# Side-chain replacements in a nanobody modelled against the toxin CcdB

The target was CcdB from Sphingomonadaceae, a member of a bacterial toxin family known for poisoning DNA gyrase. The site combined a patch of strands, the surrounding loops and a helical glutamate.

Target sequence: MPQFDVHRLARSSGLVVDCQSDLLSHIDSRFVVPLVRRGEAPPPARRLNPSFTIEGEEYVMLTQTAAAVRRSELGPVVGSMAHRSLDITSAIDVLIGGV

Starting nanobody: QVQLQESGGGLVQAGGSLRLSCAASGRSFIIKMMGWFRQAPGKEREFVATIDWGGGETYYTDSVKGRFTISRDNAKNTVYLQMNSLKPDDTAVYYCAAIVLEITSSGSAYFAYYWGQGTQVTVSS

Modelled complex:
């Protein structure tokens, strides 16, 4: 599973971005962050909640709701945010470090 | 598996106050975030306020800052919206929304998204 792939959830219509390192792909869990449609999300906090276009729709990364899930809870890949990797890692750094 | 139950809506005069409540109930879930959205007739649903369940950080749309306060009771899995200095423009159906992490009997977790049925708030001039 490539890092920064966007998955549809297996049990719902929601999207998550997979932030787990490719070096840790043997572990049965993935560290993921929900992506929520712009109209169904709070206004994005500057660096904490970057926005992405996925399948023509704007999504907000709700970094503060991150969790680890089993690989089996991840459904089909619908895109990749690898080209936005710095924005994603910066958001996680804000969550962890407060900067 | 999770249900959201709103209460506290009603009719109030401009300048008045209302307090909305939304309780989450169900089995084996962890709340990640809860909040309030609203939809006036003929308009798109818009964000009002959210609260992160971990650290309790709050977010508000600009038009309600200083007038509305979102809070939570972790023991009751309940979010509140205290609405003060109400204006006719605040008239809308208010929806509770939640992002939760549901835990299966085997210990797996997955994200689930829930909306309440809505509660009407009407502010008369």
């Amino acid at each position: 599973m490539p890092q920064f792939d966007v998955h549809r959830l297996a049990r719902s219509s929601g999207l998550v971005v997979d932030c787990q390192s490719d070096l840790l792909s043997h572990i049965d869990s993935r560290f993921v962050v929900p992506l929520v449609r712009r109209g169904e999300a709070p206004p994005p906090a500057r660096r904490l909640n970057p926005s992405f276009t996925i399948e023509g729709e704007e999504y907000v990364m709700l970094t503060q709701t991150a969790a680890a899930v089993r690989r089996s809870e991840l459904g089909p890949v619908v895109g990749s945010m690898a080209h936005r990797s710095l924005d994603i890692t910066s958001a996680i750094d804000v969550l962890i470090g407060g900067v | 598996q999770v249900q959201l139950q709103e209460s506290g809506g009603g009719l109030v005069q401009a300048g008045g106050s209302l307090r909305l409540s939304c309780a989450a109930s169900g089995r084996s879930f962890i709340i990640k975030m809860m909040g309030w959205f609203r939809q006036a007739p003929g308009k798109e649903r818009e964000f009002v306020a959210t609260i992160d369940w971990g650290g309790g950080e709050t977010y508000y749309t600009d038009s309600v800052k200083g007038r509305f306060t979102i809070s939570r009771d972790n023991a009751k899995n309940t979010v509140y919206l205290q609405m003060n200095s109400l204006k006719p423009d605040d008239t809308a159906v208010y929806y509770c929304a939640a992002i939760v992490l549901e835990i299966t009997s085997s210990g797996s977790a997955y994200f689930a998204y829930y909306w309440g049925q809505g509660t009407q708030v009407t502010v008369s001039s």

All structures and binding changes described here were computed from predicted interfaces, and none was measured. Numbering runs sequentially along each chain, without an antibody scheme.

At the start, the nanobody's CDR3 lay over a largely nonpolar target patch around Val32, Pro34 and Ala67, while CDR1 and CDR2 met the target's Gln64 and Thr65. The framework covered target residues Glu40 to Pro43, with its Arg45 forming a salt bridge to Glu40. Each round was compared with the parent, the best design up to that point.

## 1. Position 110

The first variant had isoleucine in place of Tyr110, a CDR3 residue resting against the target's Arg11 and Glu73. The replacement was disfavored by the calculation and dropped. The variant could not be placed reliably on the target, so one can only infer that a flat ring suits these long charged side chains better than a short, branched group.

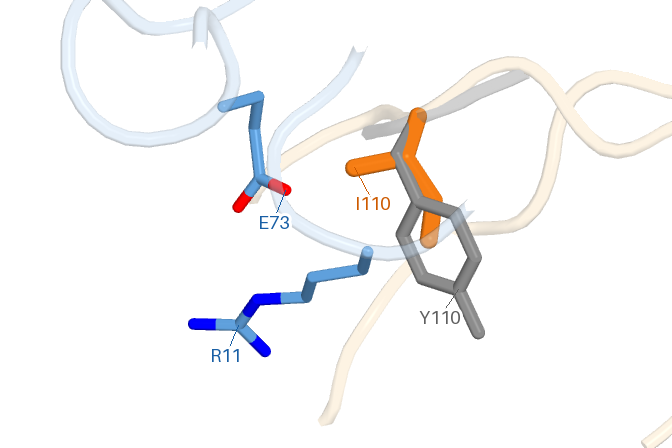
Isoleucine in place of Tyr110 near target Arg11 and Glu73, with the old side chain gray, the new one orange and target residues blue. In every panel, a dashed line is a polar contact in that particular model; only those that persist from model to model count as bonds in the text.

## 2. Position 52

Phenylalanine was put in place of Asp52, which touched the target's Gln64 from CDR2. Predicted affinity rose, and the variant became the parent. The ring reached target Pro42 and Thr65 as well as Gln64, while binder Met33 gave up Gln64 and Thr65. Covering this uncharged surface with a nonpolar group probably cost less than shielding a carboxylate from water.

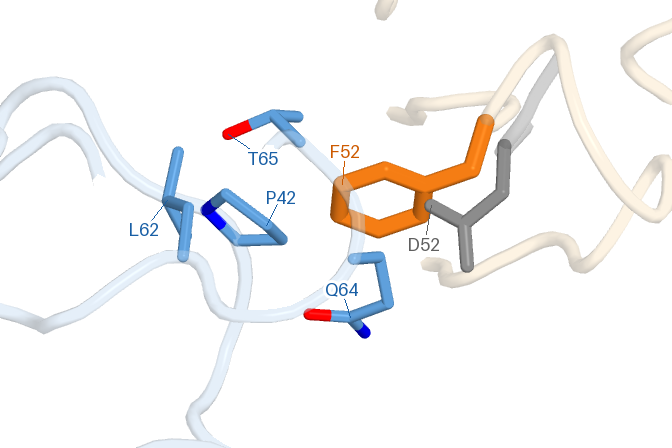
Phenylalanine in place of Asp52, with target Pro42, Leu62, Gln64 and Thr65.

## 3. Position 52

Leucine was tried in place of Phe52, whose ring spanned target Pro42, Gln64 and Thr65. It came out behind in the prediction, and phenylalanine stayed. Leucine kept only Gln64. Within the binder, Met33 regained target Thr65, Phe111 lost it, and Tyr59 formed a hydrogen bond to Gln64. In this parent, those gains apparently did not offset the reduced coverage.

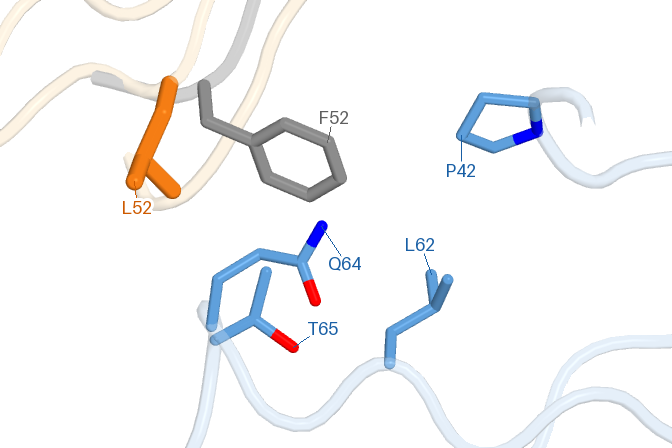
Leucine in place of Phe52, with target Pro42, Leu62, Gln64 and Thr65.

## 4. Positions 52 and 111

This round combined asparagine in place of Phe52 with arginine in place of Phe111. Phe52 covered target Pro42, Gln64 and Thr65. Phe111, in CDR3, lay on target Val32, Pro34, Thr65, Ala67 and Val69, its backbone hydrogen-bonded to Ser12.

The pair was predicted to impair binding severely and was discarded. No dependable binding geometry emerged. Burying a charge in the nonpolar patch was a plausible cause, but the two effects could not be separated.

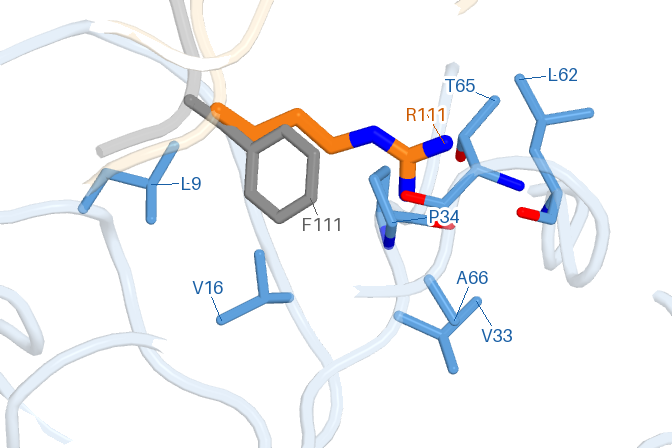
Arginine in place of Phe111, laid onto the parent's pose, with target Val16, Pro34 and Thr65 among the residues drawn.

## 5. Position 59

Leucine was introduced in place of Tyr59, a CDR2 residue touching the target's Pro42 and Ala45. The calculation favored it, and it was carried forward. Leucine only grazed target Pro42 and Pro43, while binder Phe37 gained contact with Ala41 and Phe52 lost Pro42. These contacts did not readily explain the gain, though a smaller side chain may have let the proline-rich loop settle against the framework.

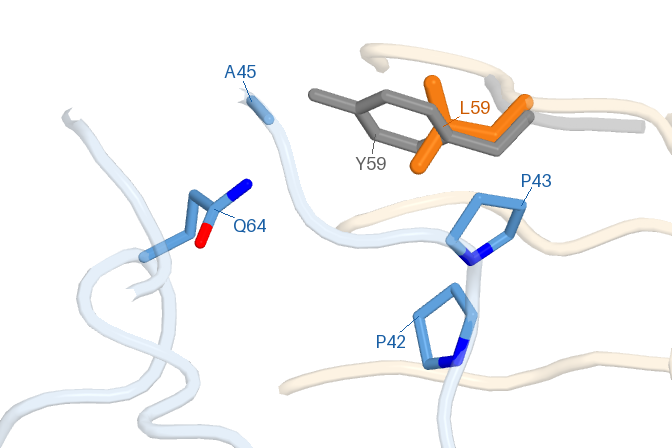
Leucine in place of Tyr59, with target Pro42, Pro43, Ala45 and Gln64.

## 6. Position 110

Phenylalanine in place of Tyr110 removed the hydroxyl from the ring beside target Arg11 and Glu73. Predicted affinity was essentially unchanged, and the parent was kept. Both contacts survived, which, together with round 1, suggested that the ring mattered more than its hydroxyl.

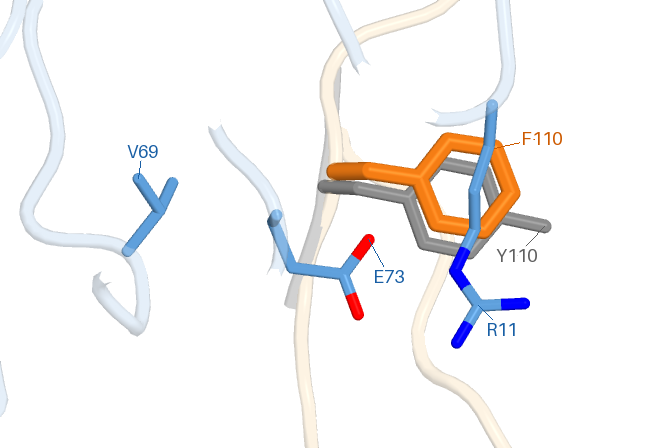
Phenylalanine in place of Tyr110, with target Arg11, Val69 and Glu73.

## 7. Positions 57 and 111

The variant carried leucine in place of Glu57 and tryptophan in place of Phe111. Glu57, in CDR2, had hydrogen-bonded to target Gln64. Phe111 had covered target Val32, Pro34, Thr65 and Ala67, with a backbone bond to Ser12.

Predicted affinity fell sharply, and neither replacement was retained. The modelled placement was uncertain. The loss of a hydrogen bond, crowding by the larger ring, or both could have been responsible.

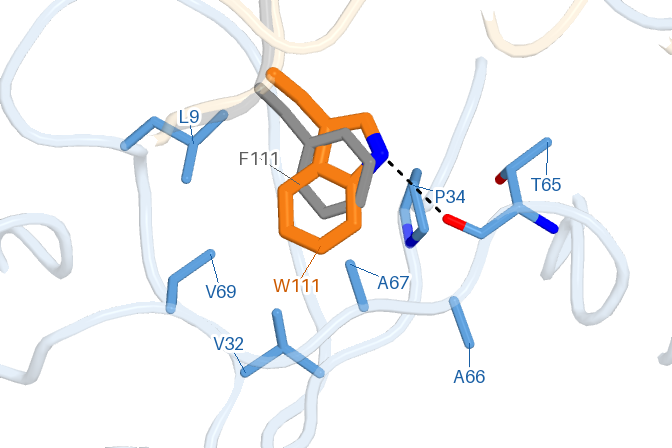
Tryptophan in place of Phe111, with target Val32, Pro34, Thr65 and Ala67 among the residues drawn.

## 8. Position 32

Leucine was tested in place of Lys32, which lay against target Thr65 from CDR1 and hydrogen-bonded to the backbone of Ala66. This was predicted to diminish binding, so lysine remained. Leucine still touched Thr65, and binder Ser108 gained contact with target Arg70, but the hydrogen bond disappeared. A hydrocarbon side chain probably left that backbone group without a partner.

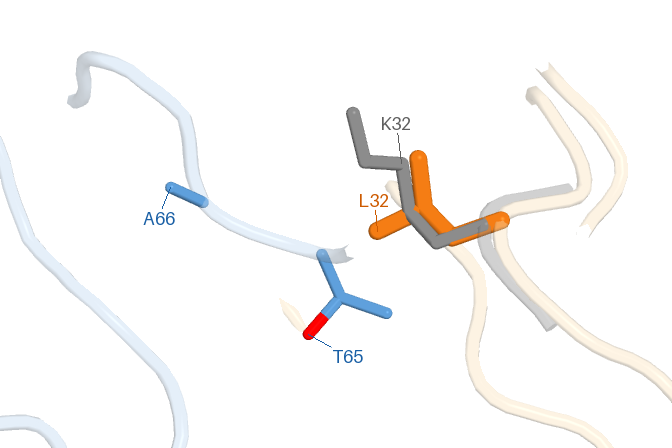
Leucine in place of Lys32, with target Thr65 and Ala66.

## 9. Position 111

Here leucine stood in place of Phe111, the ring over target Val32, Pro34, Thr65 and Ala67. The variant came out behind in the prediction and was set aside. It kept Pro34, Ala67 and the backbone bond to target Ser12, but lost Val32 and Thr65. Although binder Ile99 moved onto Pro34, leucine seemed too small to fill the patch.

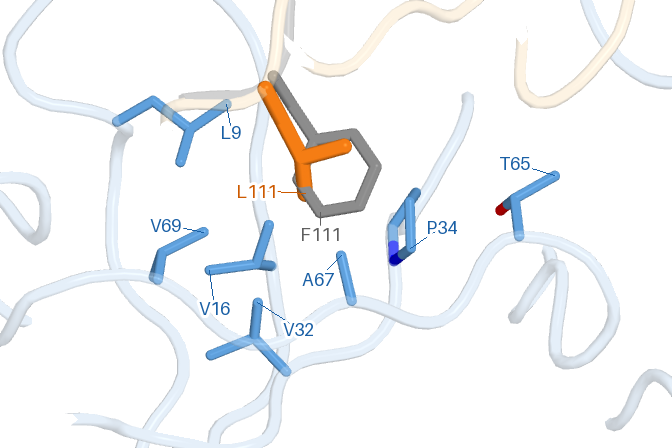
Leucine in place of Phe111, with target Val32, Pro34, Thr65 and Ala67 among the residues drawn.

## 10. Positions 99 and 113

CDR3 received phenylalanine in place of Ile99 and tryptophan in place of Tyr113. Ile99 had only brushed target Val36 and Leu62. Tyr113 had rested on target Leu9, Gly14 and Pro34 and hydrogen-bonded to the Leu15 backbone.

The combination was strongly disfavored by the calculation and abandoned. Phe99 reached target Pro34, Val36 and Thr65, while Trp113 left the tyrosine's site for Val36 and Glu40. Despite gains elsewhere, binder Phe37, Leu101 and Tyr110 lost target Ala41, Ala67 and Glu73, respectively. The combined bulk may have disturbed the fit.

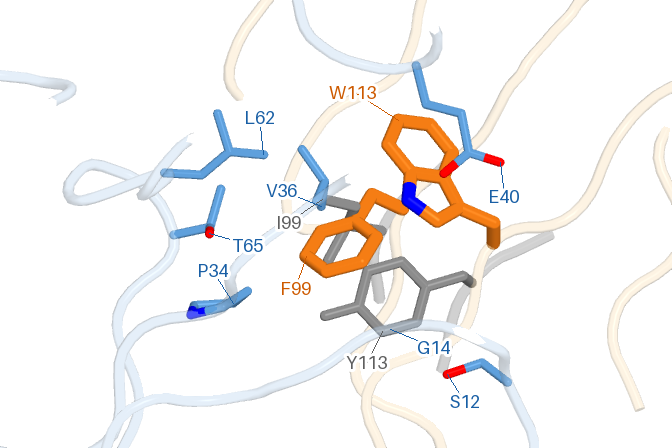
Tryptophan in place of Tyr113 and phenylalanine in place of Ile99, with target Pro34, Val36, Glu40 and Thr65 among the residues drawn.

## 11. Position 113

Isoleucine was placed at the site of Tyr113, which met target Leu9, Gly14, Leu15 and Pro34. Predicted affinity fell, and the parent stood. Isoleucine made only glancing contact with target Val36, and binder Tyr110 lost Glu73. The branched side chain apparently lacked the ring's reach.

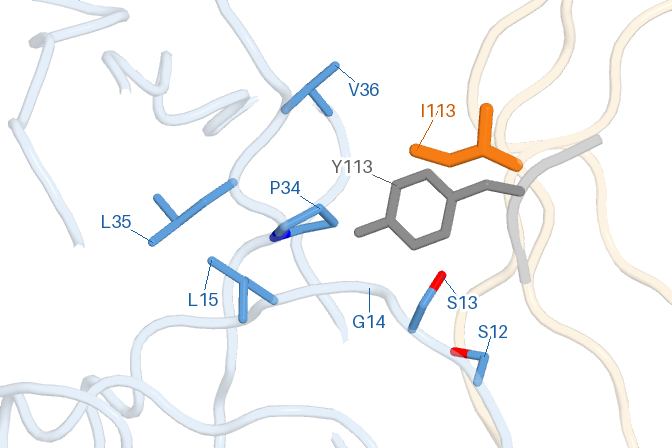
Isoleucine in place of Tyr113, with target Gly14, Leu15, Pro34 and Val36 among the residues drawn.

## 12. Positions 52 and 109

Leucine in place of Phe52 was paired with proline in place of Ala109. Phe52 had touched target Gln64 and Thr65, whereas Ala109, in CDR3, had only skimmed Val69 and Glu73.

The pair was predicted to improve binding and defined the new parent. Leu52 kept Gln64, and Pro109 lightly met target Ala68, Val69 and Glu73. Binder Met33 shifted from target Pro42 to Gln64 and Thr65, and Phe111 gained Leu9. Proline may have stiffened CDR3 in a suitable shape. However, position 59 had also changed since leucine was tried in round 3, so neither replacement could be credited alone.

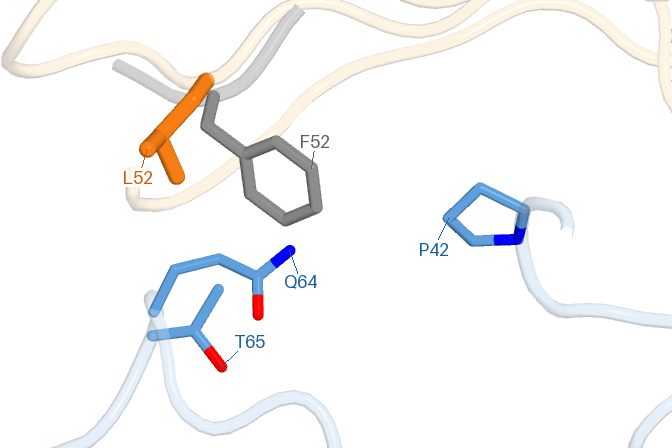
Leucine in place of Phe52, with target Pro42, Gln64 and Thr65.

## 13. Positions 52 and 113

This variant had phenylalanine in place of Leu52, which touched target Gln64, and valine in place of Tyr113, which met target Leu9, Gly14, Leu15 and Pro34. It came out far behind in the prediction and was not kept. Phe52 added target Thr65 and displaced binder Met33 toward Pro42, while Val113 made no lasting contact and Phe111 lost Leu9. Round 11 made the missing ring at 113 a likely contributor, without excluding an effect at 52.

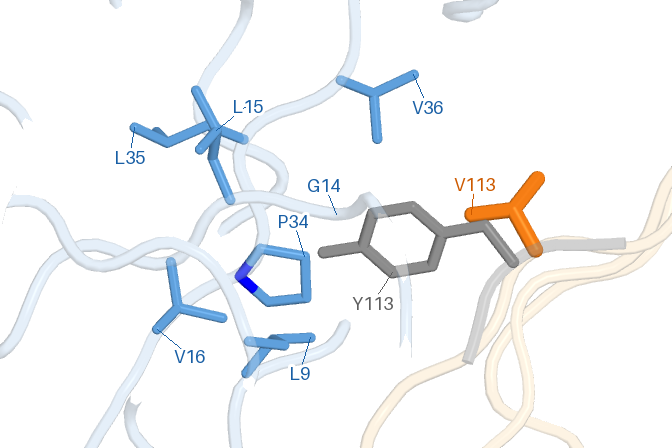
Valine in place of Tyr113, with target Leu9, Gly14, Leu15 and Pro34 among the residues drawn.

## 14. Position 59

Tyrosine was returned in place of Leu59, which now sat against target Pro43. The reversion was predicted to diminish binding greatly, and leucine was retained. Tyrosine exchanged Pro43 for a hydrogen bond to target Gln64, and binder Phe111 lost Ala66. As in round 5, a compact nonpolar residue seemed to suit the proline loop better, although the contacts hardly accounted for so large a difference.

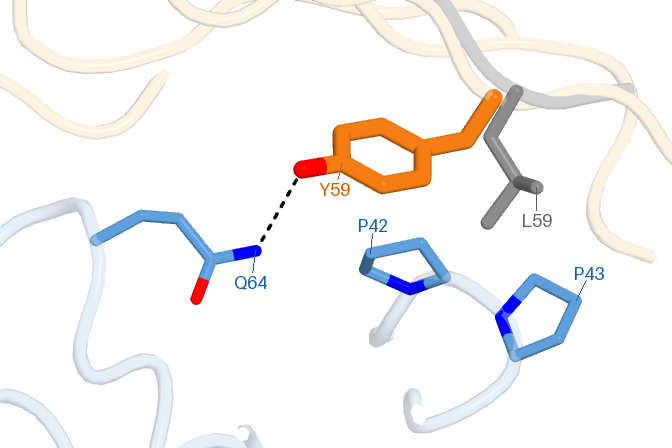
Tyrosine in place of Leu59, with target Pro42, Pro43 and Gln64.

## 15. Position 113

Phenylalanine was examined in place of Tyr113, whose ring lay on target Leu9, Gly14 and Pro34 and whose hydroxyl could account for the bond to the Leu15 backbone. The replacement was predicted to boost binding and entered the parent. The hydrogen bond vanished, but the ring kept its three partners and added target Val36. The bond may not have repaid the cost of burying a hydroxyl in nonpolar surroundings.

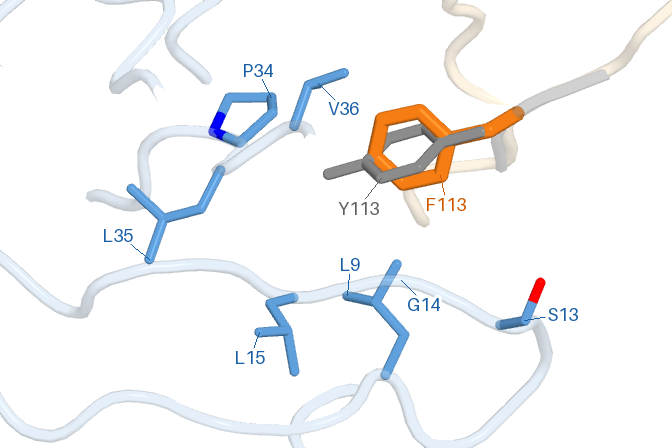
Phenylalanine in place of Tyr113, with target Leu9, Gly14, Leu15, Pro34 and Val36 among the residues drawn.

## 16. Position 104

Leucine was put in place of Thr104, a CDR3 neighbor of target Arg11. The calculation disfavored it, and threonine stayed. Leucine still touched Arg11, while binder Ser108 switched its hydrogen bond from target Glu73 to Arg70. A larger nonpolar group may have fitted this charged edge poorly, though the contacts gave no clear explanation.

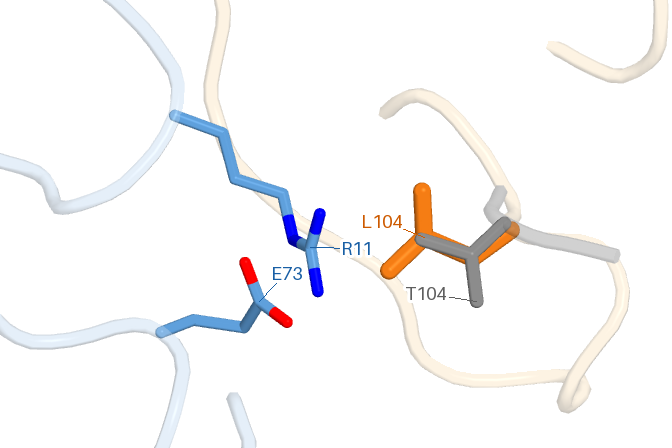
Leucine in place of Thr104, with target Arg11 and Glu73.

## 17. Position 111

Leucine was again tested in place of Phe111, which now covered target Leu9, Val32, Pro34, Thr65, Ala66 and Ala67. Predicted affinity fell steeply, and the parent was kept. Only Pro34, Ala67 and the backbone bond to target Ser12 remained, and binder Ser108 again moved from Glu73 to Arg70. The penalty exceeded that of round 9, perhaps because the ring had acquired more partners to lose.

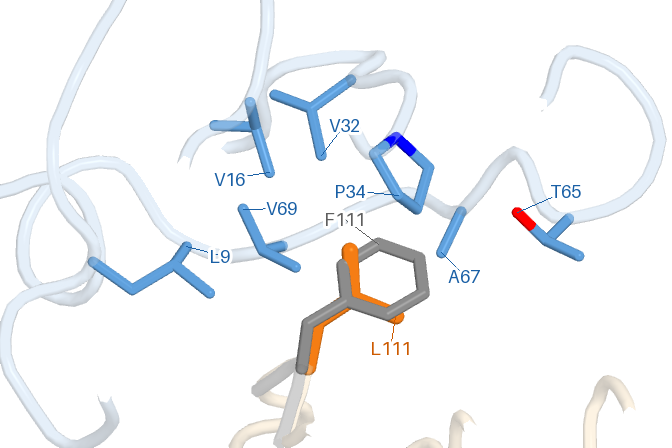
Leucine in place of Phe111, with target Leu9, Val32, Pro34, Thr65 and Ala67 among the residues drawn.

## What the predictions favored

The best design overall came from round 15. It carried leucine in place of both Asp52 and Tyr59, proline in place of Ala109 and phenylalanine in place of Tyr113. It came out far ahead of the start in the prediction, with a confidently modelled interface.

Final nanobody: QVQLQESGGGLVQAGGSLRLSCAASGRSFIIKMMGWFRQAPGKEREFVATILWGGGETLYTDSVKGRFTISRDNAKNTVYLQMNSLKPDDTAVYYCAAIVLEITSSGSPYFAFYWGQGTQVTVSS

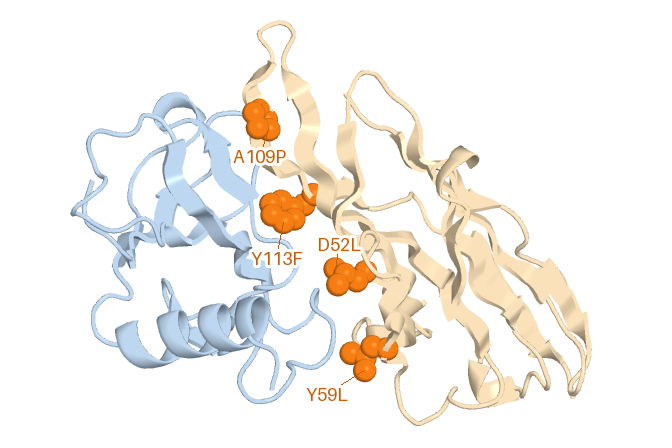
The final complex, with the target pale blue, the binder pale orange and side chains differing from the start shown as orange spheres.

The predictions favored phenylalanine at binder positions 111 and 113, covering the target's nonpolar patch around Leu9, Val32, Pro34, Val36 and Ala67. They also favored a ring at 110 against target Arg11 and Glu73, with threonine nearby at 104, and lysine at 32 to bond with the target's Ala66 backbone. In CDR2, leucine was preferred at 59 beside target Pro43, and a nonpolar residue at 52 beside Gln64, the better size depending on the accompanying residues. Pro109 was supported only together with Leu52. The framework contacts of Phe37, Arg45, Phe47 and Trp115 with target Glu40 to Pro43 were present in the first and final designs but were never tested.

The predictions argued against shrinking the CDR3 rings to aliphatic side chains, restoring tyrosine at 59, or putting leucine at 32 or 104. Arginine or tryptophan at 111, and added bulk at 99 and 113, also warranted caution, although these were tried only in paired replacements.